Engineer: The target is the Sm-like protein LSM3A: MSVEEDATVREPLDLIRLSIEERIYVKLRSDRELRGKLHAFDQHLNMILGDVEEVITTIEIDDETYEEIVRTTKRTVPFLFVRGDGVILVSPPLRTT

The starting design is a 63-residue minibinder: QSKLKKMFESLSADGIEAIIKAVAKNSGIEYEEDGDGVYRIKLSKSSVDKFMDDQVELYEKMQ

The two are predicted to dock like this:
């Protein structure tokens, strides 16, 4: 049985369920992006992620020039719990085949 | 695994958070709240499976 239905059906839980034990992308409200292995989730998008690559973007203002300085930090986190109320977007890996 | 999934399906976000914090505290493991409900648990990669098992174990004791 093939799961080749239109991916725009807007049932994100079905797509997320297929991504258990696979790496997913999560965008949070705090300008933080995560890529990690999905260990568990629920209907509210509370999630446990493993082997997480965390990308944190900070914006600093130079006291002299008042220019915005954008800094990007990447770090690896073995275990991350994410409350669903902080999640803007979850993107399972796309399968082109 | 399936026990972890059952725990998640049975609890609210606050319940899951409470279990994670309790296990970390009982194990002497530091955690950080990184904002917007994200919790980073200071574990080695090799300790992740045990930490997950400890959460399920605590949940089962609570019923």
């Amino acid at each position: 049985m093939s799961v080749e239905e239109d991916a725009t059906v807007r049932e994100p839980l079905d797509l997320i369920r297929l991504s258990i034990e696979e790496r997913i992308y999560v965008k949070l409200r705090s300008d933080r992006e995560l890529r990690g292995k999905l260990h568990a989730f629920d209907q509210h998008l509370n999630m446990i992620l493993g082997d997480v690559e965390e990308v944190i973007t900070t914006i600093e203002i130079d006291d002299e020039t008042y220019e915005e300085i954008v800094r990007t930090t990447k770090r690896t986190v073995p275990f991350l719990f994410v409350r669903g109320d902080g999640v803007i977007l979850v993107s399972p890996p796309l399968r082109t085949t | 695994q399936s026990k972890l999934k059952k725990m998640f399906e049975s609890l609210s976000a606050d319940g899951i958070e409470a279990i994670i914090k309790a296990v970390a505290k009982n194990s002497g493991i530091e955690y950080e709240e990184d904002g917007d409900g994200v919790y980073r648990i200071k574990l080695s990669k090799s300790s992740v499976d045990k930490f997950m098992d400890d959460q399920v174990e605590l949940y089962e004791k609570m019923q």

Where do they meet?

Analyst: Every structure and binding outcome here is computed; nothing is measured. The binder's strand lines up with a target strand, with backbone hydrogen bonds to target F79, F81 and R83. Its helices cover the two phenylalanines and a neighbouring patch around target A40, F41 and I48. Several acidic binder residues face target arginines.

Engineer: The opening round is Y39L. Binder Y39, in the strand, hydrogen-bonds to the backbone of target F81 and rests against F81 and R83. How do you rate the substitution?

Analyst: Most likely beneficial, with a large predicted gain. Leucine keeps the backbone bond and the packing with target F81 but leaves R83. Binder E17 now touches target F81, and binder E32 pairs with target R75. The smaller side chain may let the binder settle better around F81. Y39L is carried forward.

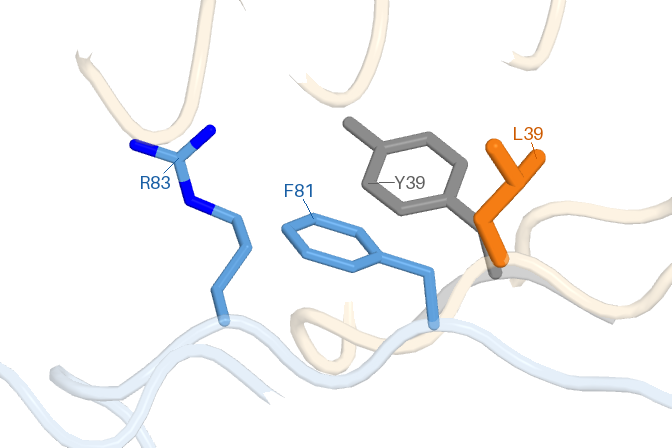
Y39L beside target F81 and R83, with the old side chain gray, the new one orange and target residues blue. Only one of the repeated predictions is pictured each time, with dashes for its possible hydrogen bonds; a bond that most other predictions lack is treated as absent in the text.

Engineer: Binder I20 lies against target I48, F79 and F81, while binder D34 forms a salt bridge with target R32. How's binding affected by I20R/D34P?

Analyst: Very negatively, in the prediction. The binder no longer finds a reliable placement. Charge in a hydrophobic patch is a plausible cause, though proline could also distort the loop.

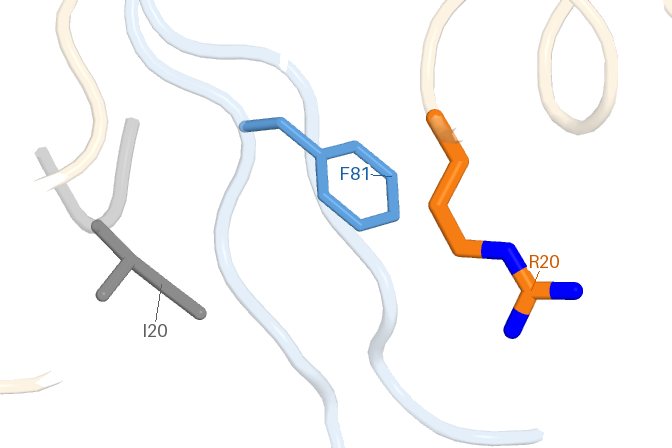
I20R near target F81, with the old binder laid onto the new pose.

Engineer: Binder A13, in helix 2, only grazes target N46, F81 and R83. Which should bind more tightly, A13Y or the best design so far?

Analyst: The best design so far, by a wide predicted margin. Tyrosine packs against target N46 and R83, while binder E32 loses its bridge to target R75. The ring may be too bulky to fit without shifting the binder.

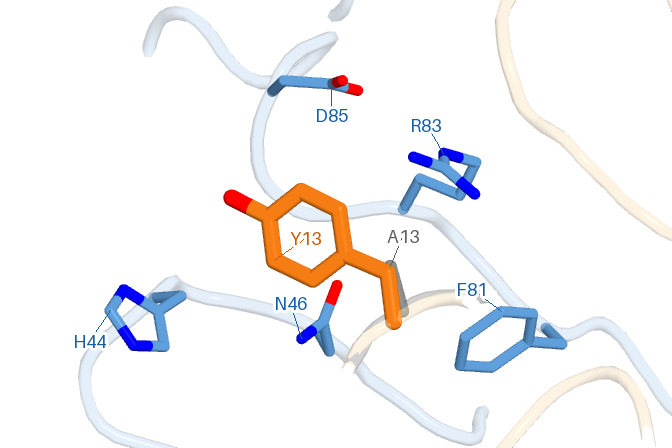
A13Y among target H44, N46, F81, R83 and D85.

Engineer: L11Y/E32V changes two binder loop residues: L11 brushes target D42, and E32 pairs with target R75. Suppose I say it impairs recognition. True?

Analyst: Not true; predicted recognition stays steady. Tyrosine still only brushes target D42, and valine makes no lasting contact, so that salt bridge seems dispensable. Neither substitution is kept.

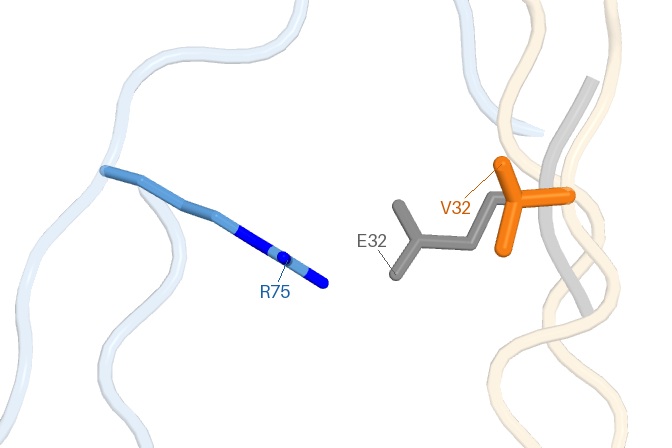
E32V beside target R75.

Engineer: Binder E17, in helix 2, touches target F81 and pairs with R83, while binder E32 has its bridge to target R75. Does E17D/E32M do anything to binding at all?

Analyst: Yes, it is predicted to weaken it severely, leaving no trustworthy docked arrangement. Aspartate keeps the charge but is shorter and less suited to a helix, which might matter. Without reliable contacts, the cause stays unclear.

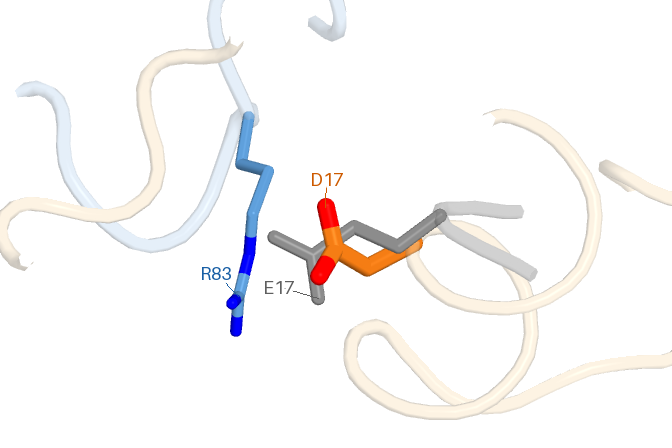
E17D near target R83, with the old binder superimposed on the new pose.

Engineer: Binder R40 pairs with target E54 and touches V77 and L80, close to the like charges of R32 and R75. Binder V48 meets target P78 and F79. Would R40F/V48Y outcompete the best design so far?

Analyst: No, it is expected to lose. Phenylalanine lies against target E54, R75, V77 and L80, while tyrosine hydrogen-bonds to target H39 and keeps F79. The bridges to target E54 and R75 disappear. Lost charge pairing or added bulk could outweigh the new packing.

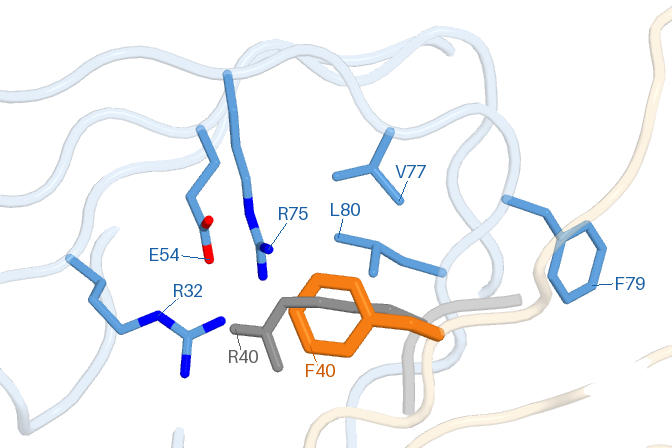
R40F among target R32, E54, R75, V77, F79 and L80.

Engineer: Binder K5, in helix 1, sits near the positive charge of target R17, and binder K42 has no stable target contact. Rate K5Q/K42F as a modification.

Analyst: Beneficial, most likely; predicted binding improves. Glutamine rests on target F41 and hydrogen-bonds to its backbone, while phenylalanine skims target V77 and P78. Relief of charge repulsion may contribute, but neither substitution is tested alone. Both join Y39L in the best design so far.

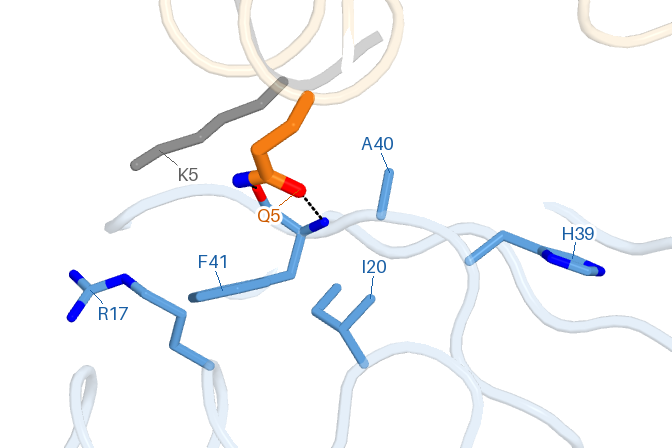
K5Q near target R17, I20, H39, A40 and F41.

Engineer: Binder I16 touches target F81, and binder G37, just before the strand, shares a backbone hydrogen bond with target R83. How's binding affected by I16L/G37Y?

Analyst: It isn't, really, as modelled. Leucine keeps target F81 and adds N46. Tyrosine preserves the backbone bond and reaches target R29, S30, D85 and G86. Covering more surface apparently brings no net benefit, and the pair is set aside.

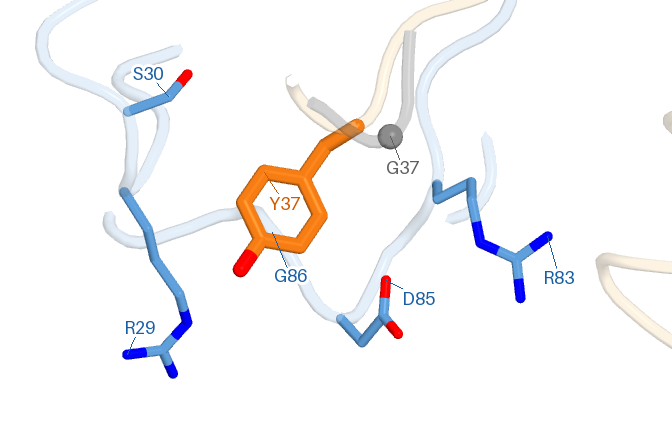
G37Y among target R29, S30, R83, D85 and G86.

Engineer: Binder D14, in helix 2, forms a salt bridge with target R83. Compare D14Y with the best design so far: which binds more tightly?

Analyst: Neither; the predictions look equivalent. Tyrosine hardly reaches target R83, but binder E17 now packs against that arginine and may compensate. D14 stays.

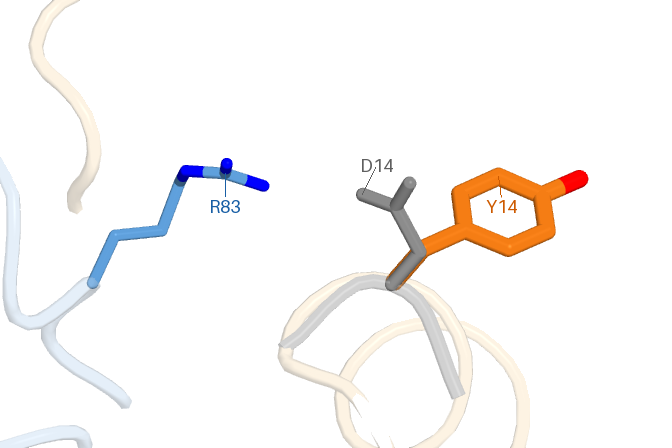
D14Y beside target R83.

Engineer: Binder I20 covers target F79 and F81, and binder E32 pairs with target R75. I20K/E32R would impair recognition: true?

Analyst: True, predicted recognition is badly impaired, and no convincing complex forms. Both rounds that put a positive charge at binder position 20 end this way, suggesting the phenylalanines need a hydrophobic partner. Neither isolates it, though, and here the new arginine could also repel target R75.

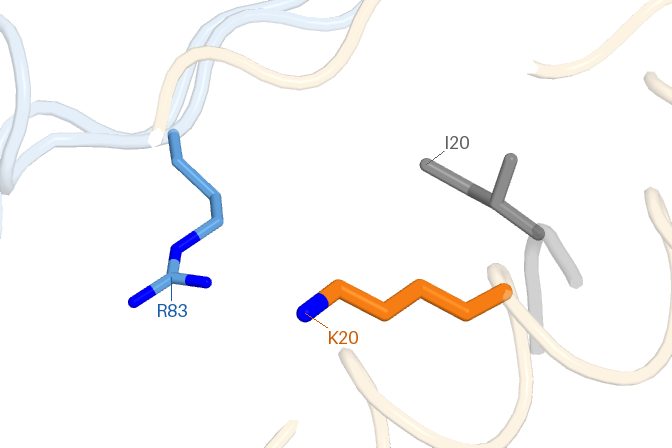
I20K with target R83, the old binder overlaid on the new pose.

Engineer: Binder L43, in a loop, lightly touches target P78 and F79. Binder F51, in helix 3, leans on target F79. Would L43G/F51I outcompete the best design so far?

Analyst: Plausibly not; they are evenly matched in the prediction. Glycine just brushes target P78, and isoleucine still meets F79, so an aromatic ring seems unnecessary at binder position 51. The pair is not adopted.

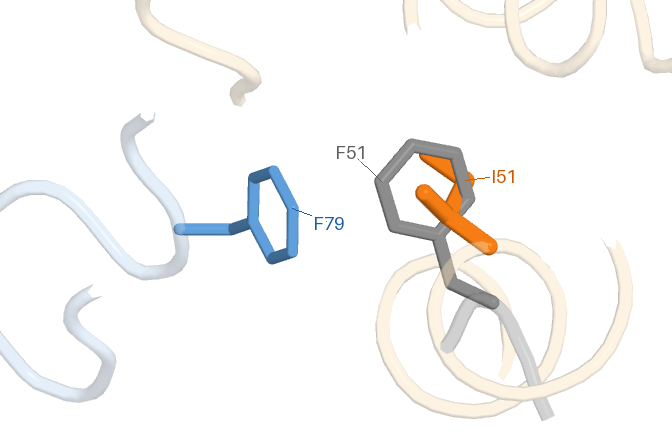
F51I beside target F79.

Engineer: Binder I16 and E17 both contact target F81, and the glutamate also bridges to target R83. Does I16T/E17Y do anything to binding?

Analyst: Not really, it's predicted to be neutral, and it isn't kept. Both new side chains still meet target F81. The salt bridge goes without evident cost, so losing it is unlikely by itself to explain the E17D/E32M result.

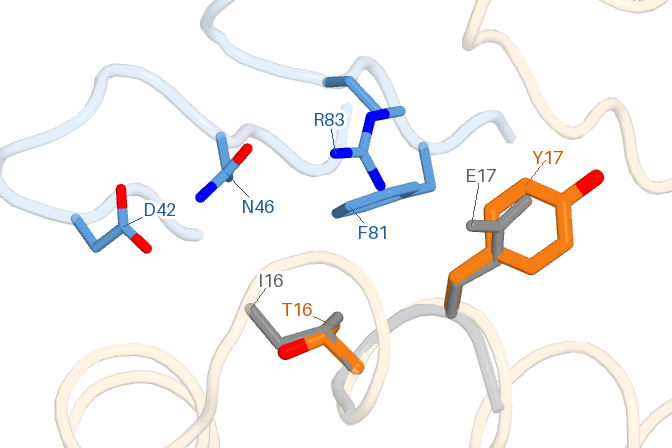
I16T/E17Y near target D42, N46, F81 and R83.

Engineer: Binder I41, in the strand, packs against target F79 and hydrogen-bonds to its backbone. How do you rate I41V?

Analyst: Most likely neutral, going by the prediction. Valine retains both interactions, probably because it is also a branched hydrophobic residue well suited to strands. I41 remains.

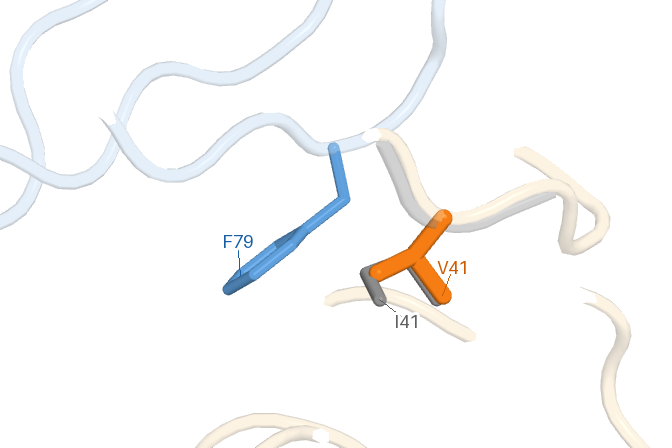
I41V beside target F79.

Engineer: Binder G37 has its backbone bond to target R83, and binder L43 skims target P78 and F79. How's binding affected by G37E/L43Y?

Analyst: Negatively, with a large computed drop. Yet glutamate keeps the backbone bond, touches target L28, hydrogen-bonds to S30 and pairs with R32. Tyrosine lies on target P78 and F79 and bonds to the P78 backbone. Binder D36 and K45 do lose their bridges to target R32 and D51, but the contacts don't explain so large a fall.

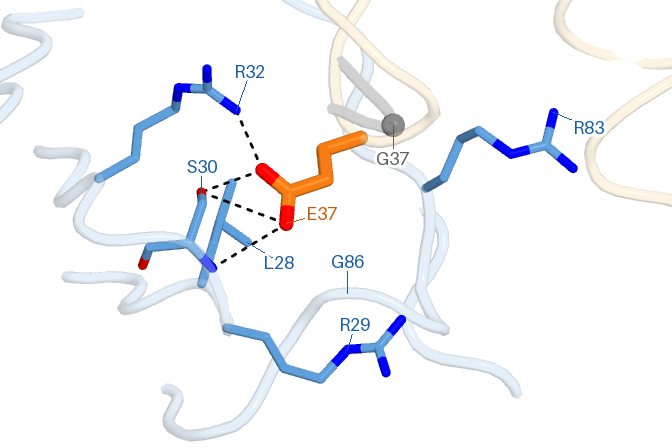
G37E among target L28, R29, S30, R32, R83 and G86.

Engineer: Binder L4, in helix 1, sits against target A40 and I48, and binder E32 pairs with target R75. Which binds more tightly, L4M/E32Y or the best design so far?

Analyst: The best design so far is predicted to. Methionine only grazes target A40 and I48, and tyrosine finds no steady partner. Since L11Y/E32V sheds the same salt bridge harmlessly, looser packing at binder position 4 is a reasonable suspect, though unproven.

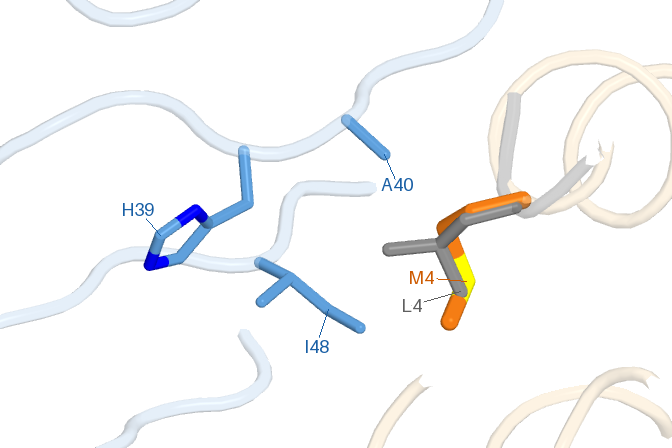
L4M near target H39, A40 and I48.

Engineer: Binder D34 bridges to target R32, and binder F42 brushes target V77 and P78. Is it true that D34A/F42I would impair recognition?

Analyst: Not true; modelled recognition holds steady. Alanine hydrogen-bonds to target R32 through its own backbone, and isoleucine has no lasting target contact. Neither old side chain seems essential, but with no gain, both stay.

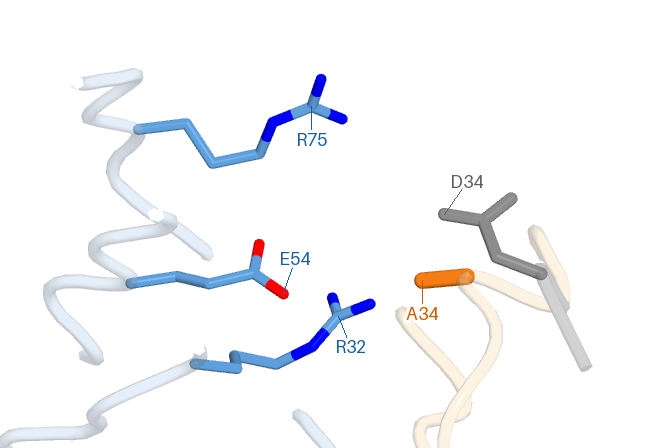
D34A near target R32, E54 and R75.

Engineer: Binder Q5 touches target F41 and bonds to its backbone, while binder V38, in the strand, rests on target L80. Does Q5I/V38F change binding at all?

Analyst: Yes, it weakens predicted binding. Isoleucine gives up the hydrogen bond and meets target I20 and A40. Phenylalanine keeps target L80 and adds L28, R32, L34 and E54. The ring might crowd the paired strands, though either substitution could be responsible.

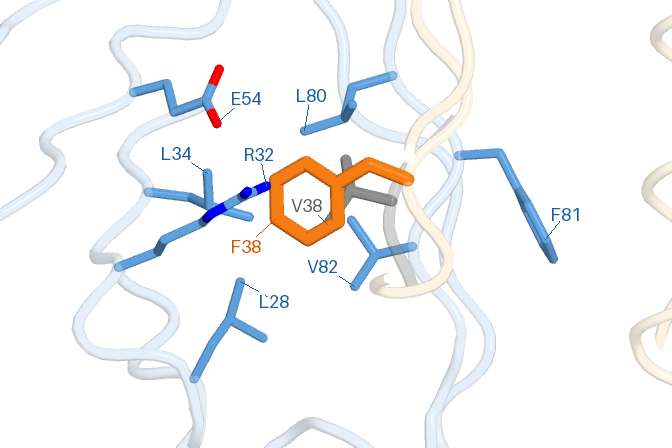
V38F among target L28, R32, L34, E54, L80, F81 and V82.

Engineer: Q5Y alone replaces that same glutamine at target F41. Would it outcompete the best design so far?

Analyst: Plausibly not; the predictions put them level, and Q5 stays. Tyrosine makes no stable target contact, so the glutamine's hydrogen bond appears optional. Any benefit at this position may come from removing lysine, and V38F becomes the likelier problem in the previous round.

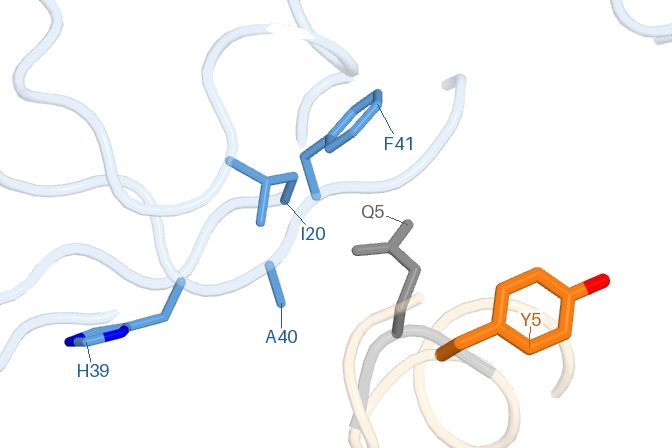
Q5Y near target I20, H39, A40 and F41.

Engineer: Which design is best overall?

Analyst: K5Q/Y39L/K42F, which has a confidently modelled interface and is predicted to bind far better than the start: QSKLQKMFESLSADGIEAIIKAVAKNSGIEYEEDGDGVLRIFLSKSSVDKFMDDQVELYEKMQ

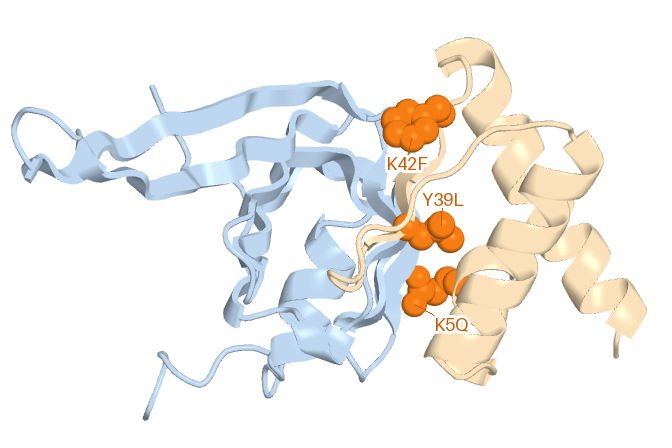
The final complex, with the target pale blue, the binder pale orange and the side chains changed by K5Q/Y39L/K42F as orange spheres.

Engineer: So what does this target want from a binder?

Analyst: The predictions favor backbone pairing from binder positions 37, 39 and 41 to target R83, F81 and F79, surrounded by well-fitting hydrophobic side chains. On the binder, that means leucine over tyrosine at 39, isoleucine or valine at 41, phenylalanine or isoleucine at 51, and probably isoleucine at 20 and leucine at 4. Binder F8 and M52 also pack into the interface, though neither is varied. Replacing the lysines at 5 and 42 together with uncharged residues is favored, while the salt bridges from binder positions 14, 17, 32 and 34 each look dispensable.

The predictions argue against tyrosine at binder position 13 and, less directly, against positive charge at 20 and a large ring at 38. E17D/E32M, R40F/V48Y and G37E/L43Y are disfavored as pairs. Extra contacts alone are a poor guide; what the predictions seem to favor is an uncrowded hydrophobic fit around target F79 and F81.